Target, a short chain dehydrogenase from Prevotellaceae (possibly one domain of it): MKQQTIIIIGATSGIGKTLFEKYAADGNHIGIVGRRTHLLDELRQEHPDMTVTATADITKQDEIVRAIYATTVRCSPS

Starting antibody Fv: VH: QVQLQQSGSELVRPGASVKLSCKASGYSLTYIFYHWVKQRPGQGLEWIGTISYRRGSAYYDEKFKNKATLTVDTSSSTAFMQLSSLTSEDSAVYFCTRIDYEPFTDDIEEYWGQGTLVTVSA VL: QAVVTQESALTTSPGETVTLTCRSSTGAVTGLYEVNWVQEKPDHFFTGLIGDITNRLPGVPARFSGSLIGHKAALTITGAQTEDESVYFCALLKGYQRVFGGGTKLTVL

Predicted starting complex, target first:
């Protein structure tokens, strides 16, 4: 029953959907990183209290690093 | 396949409002976004706004945020655009277009309605 | 804000390969944009061709392909046919905002 923060990158694969639904069902906080903001908003609405999103070009290392950091900070207790 | 059927042409007076409809039929993907587009004669396409079918949240170009109101009715599979305070500059053909996505895949589909002519005349 | 620029007109012949381009005034067209290509035939008959830069939409002939070339999005017709004579629009989507190019009139002679 340990609550975790899970980061999902490359939300264009069917495996990503499965992971998202699994970890949300287990009560984890979820950070979602992908390039299409409007689709991230749809995914966030599935579990709005437990999900944060960040837009990034996942082919660019500096953008991925910033996105992971942004989602990790926002999932943490203040 | 999805088909989009738009409402018929409108002849209206300045200052009036009009509500255009866009009814969908057929099978769809999961995430559905309706976009509304304006085309005046001899001009290109202008994006008016986008509405998420599932969330009902609408997003507008700044030029149209006080002109257009987007809504959806999921029970009838219909998207709507209301245009208010009409002037001659609002005379155009208006298209609904829809982009559908399947989450966590590269699947994408795009559909266009036939357009609705709005003529604003004294 | 952003202006999307396309060639105003291009002429090709049946069997030739032609490439239409789509450029943004705010910089390079990158992978953060969703770029769509749409065909307009008379009378206001719009058909989606390419979604998200490269994805050929269902029912679109294989001669149509999308790509990024340099700093632009591109639509290539390999082996143009007379029925491909149309106006072609590109549209850039970033977030919820969608910006259309001015359209390219393709003539096939």
């Amino acid at each position: 029953m340990k609550q975790q923060t899970i980061i999902i990158i490359g939300a264009t694969s069917g495996i990503g959907k499965t992971l998202f639904e699994k970890y949300a069902a287990d009560g984890n906080h979820i950070g979602i990183v992908g390039r299409r903001t409007h689709l991230l908003d749809e995914l966030r609405q599935e579990h709005p209290d437990m999900t944060v999103t960040a837009t990034a070009d996942i082919t660019k290392q500096d953008e991925i690093v910033r996105a992971i950091y942004a989602t990790t900070v926002r999932c943490s207790p203040s | 396949q999805v088909q989009l059927q738009q409402s018929g042409s409108e002849l209206v007076r300045p200052g009036a409002s009009v509500k255009l409809s866009c009814k969908a039929s057929g099978y769809s993907l999961t995430y559905i976004f309706y976009h509304w587009v304006k085309q005046r004669p001899g001009q290109g396409l202008e994006w008016i706004g986008t509405i998420s079918y599932r969330r009902g949240s609408a997003y507008y170009d700044e030029k149209f945020k006080n002109k257009a109101t987007l809504t959806v009715d999921t029970s009838s599979s219909t998207a709507f655009m209301q245009l208010s305070s009409l002037t001659s500059e609002d005379s155009a053909v208006y298209f609904c277009t829809r982009i559908d996505y399947e989450p966590f895949t590269d699947d994408i589909e795009e559909y266009w309605g036939q357009g609705t002519l709005v003529t604003v005349s004294a | 804000q952003a202006v999307v620029t396309q060639e105003s007109a291009l002429t090709t012949s049946p069997g030739e390969t032609v490439t239409l381009t789509c450029r943004s005034s705010t910089g390079a067209v990158t992978g953060l944009y969703e770029v769509n290509w749409v065909q307009e035939k008379p009378d206001h008959f719009f058909t989606g061709l390419i979604g998200d830069i490269t994805n050929r939409l269902p029912g679109v002939p294989a001669r149509f392909s999308g790509s990024l070339i340099g700093h632009k999005a591109a639509l290539t017709i390999t082996g143009a046919q007379t029925e491909d004579e149309s106006v072609y629009f590109c549209a850039l989507l970033k977030g919820y905002q969608r910006v259309f190019g001015g359209g390219t009139k393709l003539t096939v002679l």

The site centers on a helical stretch of the target from T37 to E46, flanked by R35, R36, the T12 to K17 segment, A56 and D57. The heavy chain (HC) faces acidic E42 and E46 and nonpolar L39 and L43, the light chain (LC) faces the two arginines, and both meet H38. Antibody residues are marked HC or LC and numbered sequentially along each chain; unmarked residues are the target's.

All structures and outcomes are computed, not measured, with each sequence change judged by how a structure prediction model scores the interface. Each candidate is built from and compared with the template, the best design so far.

The first candidate, HC T105->H with LC G95->T, is level with the starting design by the score and is not kept. In CDR-H3, the backbone hydrogen bond from HC 105 to T12 gives way to glancing contact, while LC T95 only brushes T37. LC E34 gains a hydrogen bond to H38, so gains and losses may cancel.

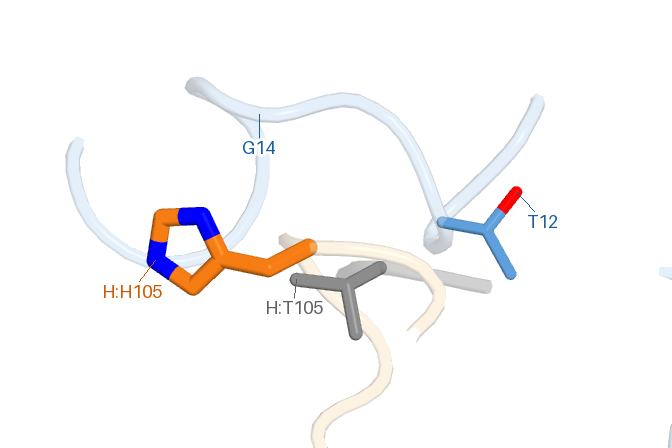
HC T105->H beside T12 and G14, with the old side chain gray, the new one orange and target residues blue. Each close-up shows one of several predicted models, with close polar atoms joined by dashes; the description keeps to bonds found in a majority of the models.

HC S52->N with HC T105->Y is inferior by the score, and the model cannot place the antibody with confidence. In the template, HC S52 in CDR-H2 hydrogen-bonds to E42. Both replacements are larger and may crowd the interface, but there are no reliable contacts to test this.

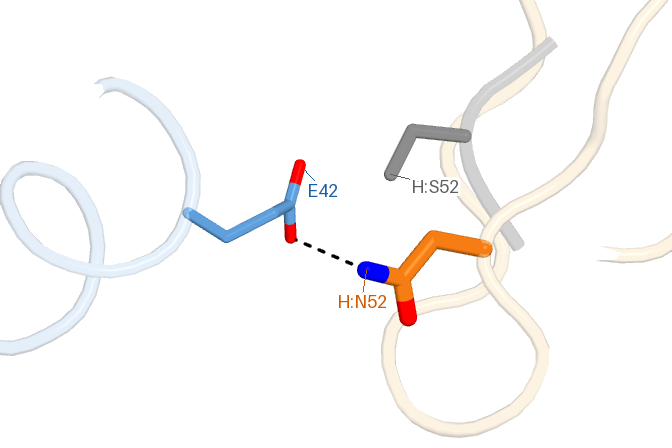
HC S52->N beside E42.

LC G31->V with LC G95->D scores as superior and becomes the template. Both glycines only graze the target. LC V31 in CDR-L1 now packs against R35 and D57 and forms a backbone hydrogen bond to R35, while LC D95 in CDR-L3 hydrogen-bonds to T37. LC E34 also bonds to H38. Together these gains appear to outweigh the loss of the bond between HC T105 and T12.

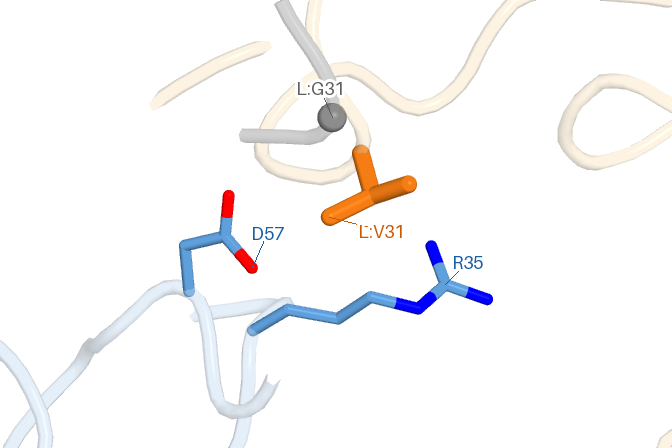
LC G31->V beside R35 and D57.

Pairing HC D106->S with LC E34->N gives an inferior candidate. HC 106 loses its faint contact with S13 and R36, and LC 34 trades its hydrogen bond to H38 for packing against R36 and H38. Each mutation removes a negative charge near R36, which may weaken the electrostatic match.

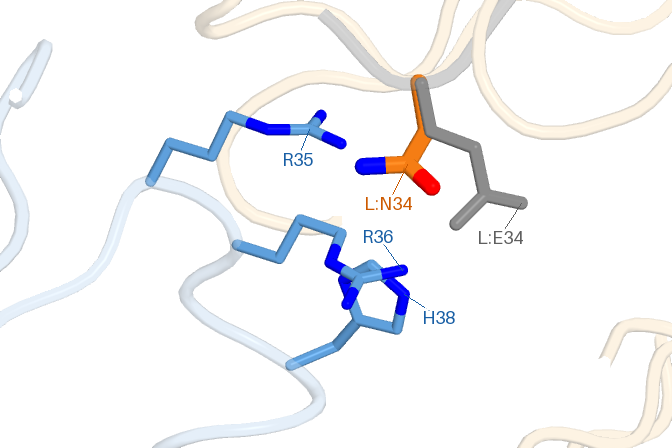
LC E34->N beside R35, R36 and H38.

HC P103->W with HC F104->L leaves the score essentially unchanged, and the template stays. Where the CDR-H3 proline only skims the target, HC W103 hydrogen-bonds to the backbone of T12 and G14 and lies against T12, S13, K17, L39 and L43. HC L104, however, loses the phenylalanine's packing on K17. The many added contacts bring no net benefit.

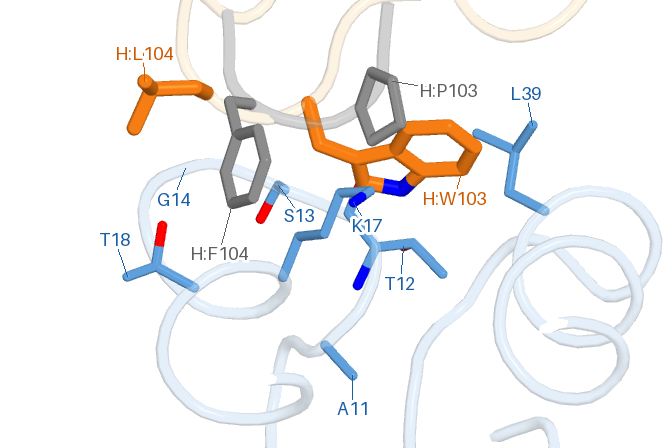
HC P103->W and HC F104->L beside T12, S13, G14, K17, T18 and L39.

The candidate carrying LC I53->L and LC Y96->F is inferior, with no dependable binding geometry. LC I53 is marginal to R35 in the template, whereas LC Y96 rests on H38 and D41 and hydrogen-bonds to D41. Phenylalanine lacks the hydroxyl for that bond, a plausible but unisolated cause.

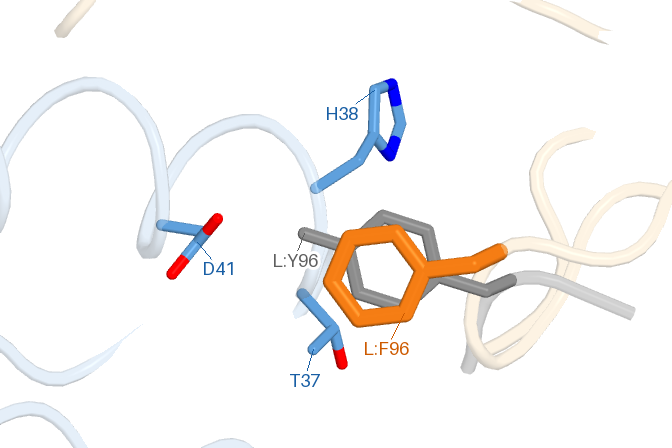
LC Y96->F beside T37, H38 and D41.

HC P103->W with HC F104->R is superior by the score, and both are carried forward. HC W103 makes a backbone-to-backbone hydrogen bond with G14, which proline cannot donate, and takes over packing on K17. HC R104 has no persistent target contact. Only arginine in place of leucine separates this candidate from the earlier tryptophan one, so HC 104 matters, although the contacts do not show why.

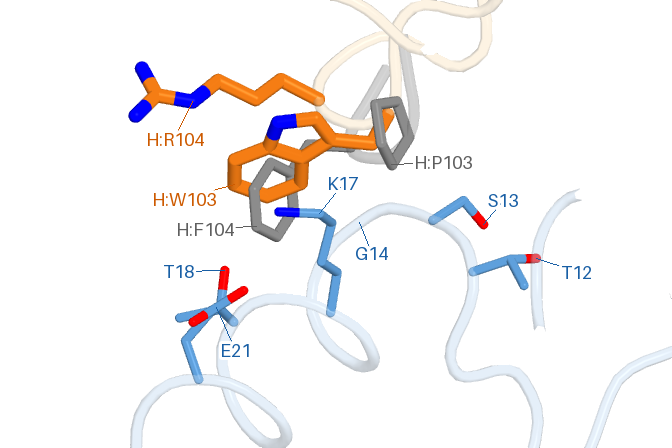
HC P103->W and HC F104->R beside T12, S13, G14, K17, T18 and E21.

With HC F33->W and HC W103->D, the result is inferior. HC W33 in CDR-H1 keeps the packing on H38 and E42 and adds a hydrogen bond to E42, but HC R55 no longer packs on D41 or E42. HC D103 loses the G14 bond and only grazes K17. An acid near this lysine appears to be no substitute for a broad ring, though either mutation could be responsible.

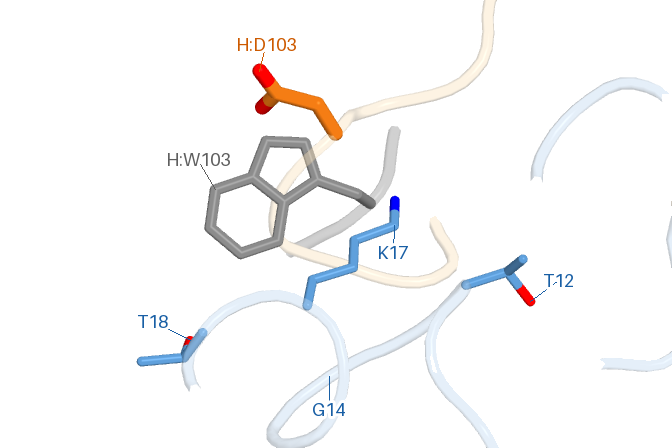
HC W103->D beside T12, G14, K17 and T18.

HC F33->L with LC L32->F is far inferior by the score. HC L33 retains H38 but loses E42, and neighboring HC Y31 loses L39. LC F32 extends its contacts from R35, A56 and D57 to T55 and E63. Wider coverage at this edge may not compensate for thinner packing on the central helix, or the larger ring may itself fit poorly.

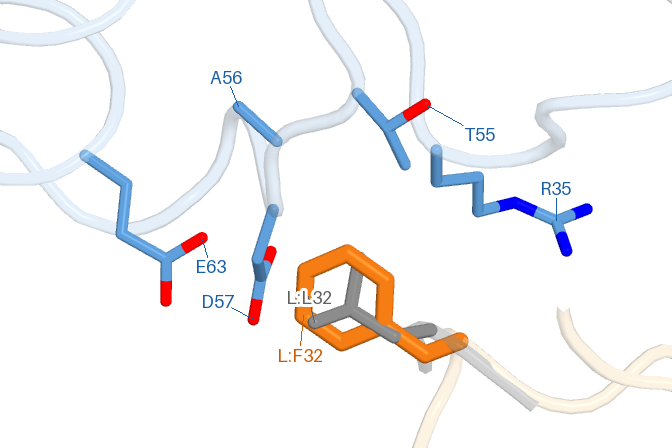
LC L32->F beside R35, T55, A56, D57 and E63.

Combining HC F33->H with LC D52->N yields an inferior candidate. HC H33 preserves packing on H38 and E42 and adds a hydrogen bond to E42. In CDR-L2, the salt bridges from LC D52 to R35 and R36 become a hydrogen bond to R35 and packing on R36. A neutral amide probably serves the paired positive charges less well.

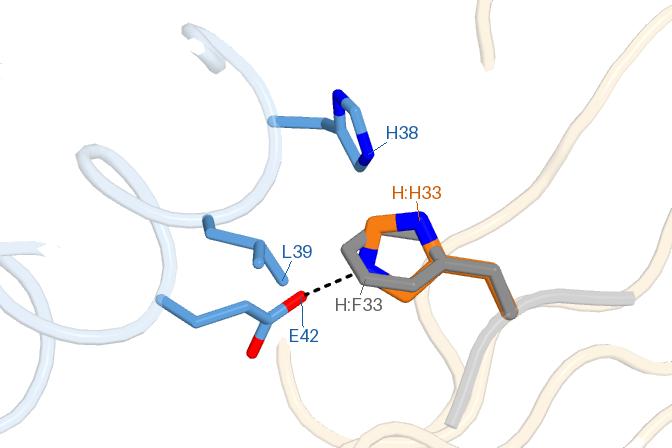
HC F33->H beside H38, L39 and E42.

HC R55->P with LC L93->N proves far inferior, and the predicted placement is unreliable. In the template, HC R55 spans D41, E42 and Q45 and forms a salt bridge with E42, while LC L93 only brushes H38. Proline lacks that reach and may distort CDR-H2.

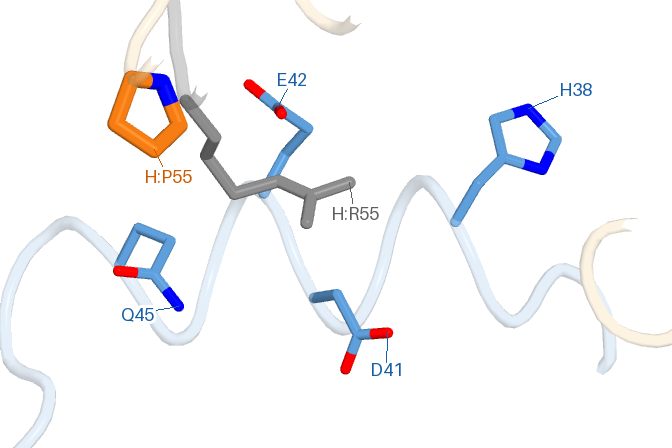
HC R55->P beside H38, D41, E42 and Q45.

HC R55->F with HC E110->D is superior and replaces the template. HC F55 gives up the salt bridge and lies along E42, Q45 and E46. HC R54 gains packing on E46, HC S57 bonds to Q45 and HC Y31 bonds to the T12 backbone, although LC E34 loses its bond to H38. HC 110 has no stable contact before or after. The ring may seat CDR-H2 better on the nonpolar stems of these side chains, but its effect is not isolated.

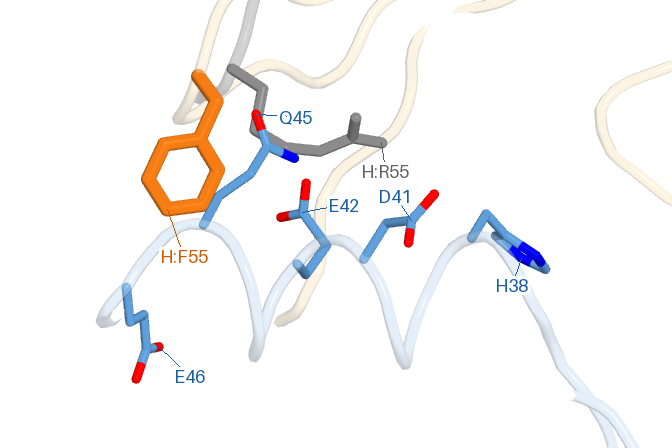
HC R55->F beside H38, D41, E42, Q45 and E46.

By the score, HC S52->D with LC D52->G is far inferior, and no credible complex emerges. HC D52 would put a negative charge where serine bonds to E42, and LC G52 cannot form the salt bridges to R35 and R36. Either change could spoil the charge match.

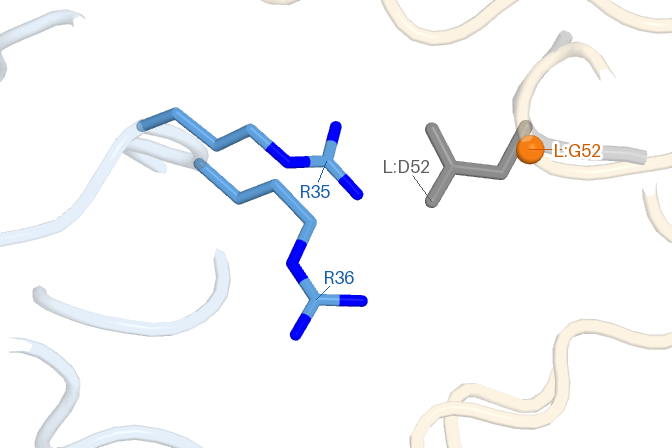
LC D52->G beside R35 and R36, with the variant laid onto the template's pose.

HC S57->P with HC Y101->G makes a far inferior candidate. Neither new residue holds a target contact, so HC 57 loses its bond to Q45, and HC 101 loses its bond to H38 and its packing on H38 and L39. HC W103 picks up T12, L39 and E42, but HC Y31 loses T12, E42 and L43. This suggests that the loops rearrange without replacing what is lost.

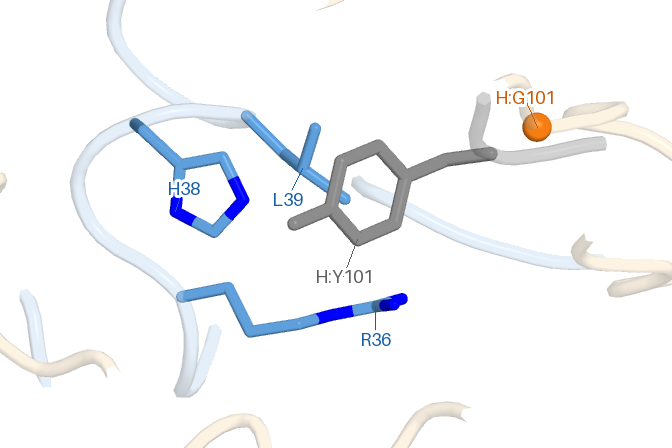
HC Y101->G beside R36, H38 and L39.

The reversion HC F55->R, together with LC V31->Y, is inferior. The salt bridge to E42 returns, but HC R54 loses its packing on E46 and HC Y31 loses T12 and L43. Despite its size, LC Y31 only skims R35, D57 and T59 and lacks the backbone bond to R35. New hydrogen bonds to S13 and H38 elsewhere do not appear to compensate.

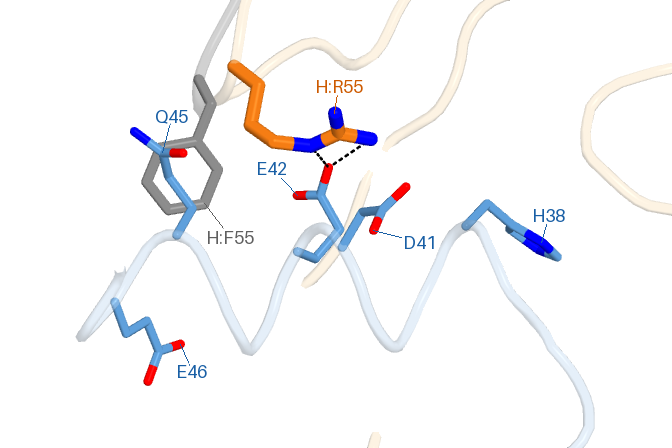
HC F55->R beside H38, D41, E42, Q45 and E46.

HC F55->R with LC V31->G also scores as inferior. LC G31 loses the R35 bond and the D57 packing, and the salt bridge from HC R55 comes with the same losses at HC Y31 and HC R54. Their recurrence points to HC 55 as an influence on its neighbors, though LC 31 may contribute to both outcomes.

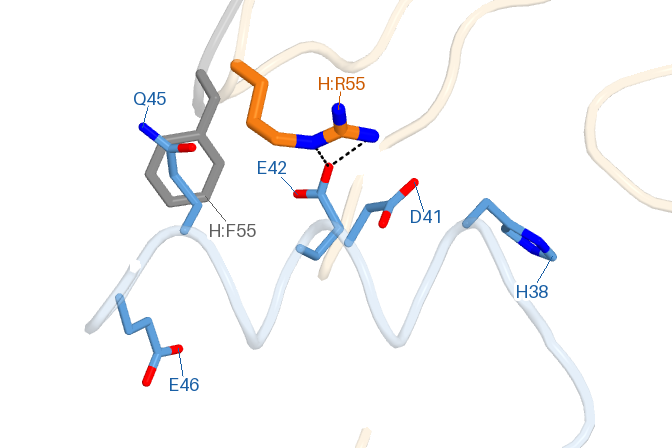
HC F55->R beside H38, D41, E42, Q45 and E46.

HC D106->Y with LC L93->F ties with the template, which is retained. HC 106 exchanges the salt bridge it now makes with R36 for packing on S13 and G14, and LC F93 moves from grazing H38 to resting on it. The CDR-L1 backbone gains hydrogen bonds to R36, possibly offsetting the lost charge pair, while HC F33 loses L39 and HC F55 loses E46.

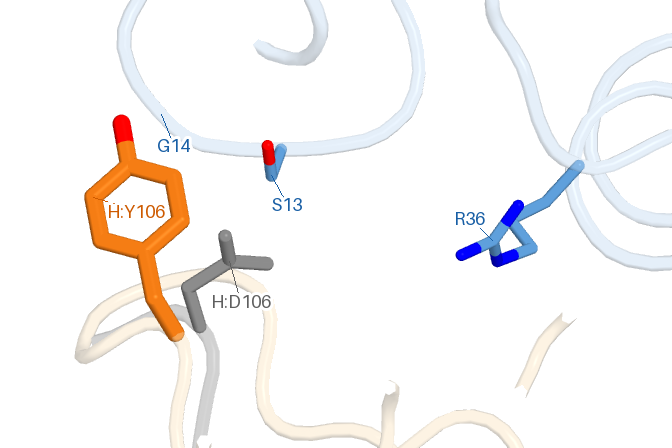
HC D106->Y beside S13, G14 and R36.

HC Y31->L with HC F33->L is far inferior. In the template, HC Y31 bonds to the T12 backbone and packs on K17, L39, E42 and L43, while HC F33 covers H38, L39 and E42. Both leucines make only glancing contact. Hydrophobicity alone therefore seems insufficient here without the reach and flat faces of the rings.

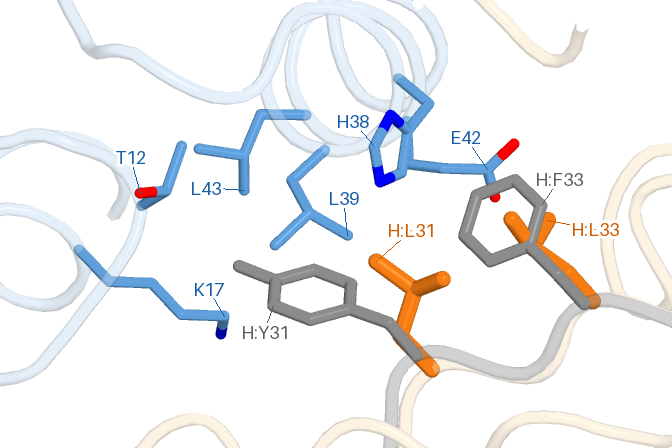
HC Y31->L and HC F33->L beside T12, K17, H38, L39, E42 and L43.

The best design carries HC R55->F, HC P103->W, HC F104->R, HC E110->D, LC G31->V and LC G95->D. It is far superior to the start by the score, and its predicted interface is moderately confident.

Final sequence: VH: QVQLQQSGSELVRPGASVKLSCKASGYSLTYIFYHWVKQRPGQGLEWIGTISYRFGSAYYDEKFKNKATLTVDTSSSTAFMQLSSLTSEDSAVYFCTRIDYEWRTDDIEDYWGQGTLVTVSA VL: QAVVTQESALTTSPGETVTLTCRSSTGAVTVLYEVNWVQEKPDHFFTGLIGDITNRLPGVPARFSGSLIGHKAALTITGAQTEDESVYFCALLKDYQRVFGGGTKLTVL

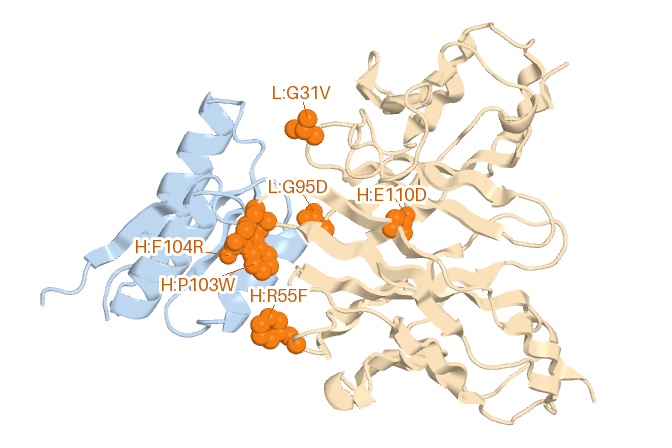
The final complex, with the target pale blue, the antibody pale orange and side chains that differ from the start as orange spheres.

For this target, the predictions favor aromatic cover of the central helix: HC Y31, HC F33 and HC Y101 over H38, L39, E42 and L43, HC F55 along Q45 and E46, and LC Y96 with its hydroxyl at D41. HC W103 extends that cover to S13, G14 and K17, and does better beside arginine than leucine at HC 104. Around the rings, the preferred design pairs LC D52 with R35 and R36, and HC R54 with E46. It places small hydrogen-bonding side chains at HC S52, HC S57 and LC D95, and aliphatic ones at LC V31 and LC L32 against R35 and D57.

Because mutations come in pairs, these individual preferences remain inferences. The predictions argue against shrinking the central rings or replacing HC F33, removing the charge at LC 52, enlarging or charging HC 52, and putting proline at HC 55 or HC 57. An extra contact or salt bridge does not by itself improve predicted binding.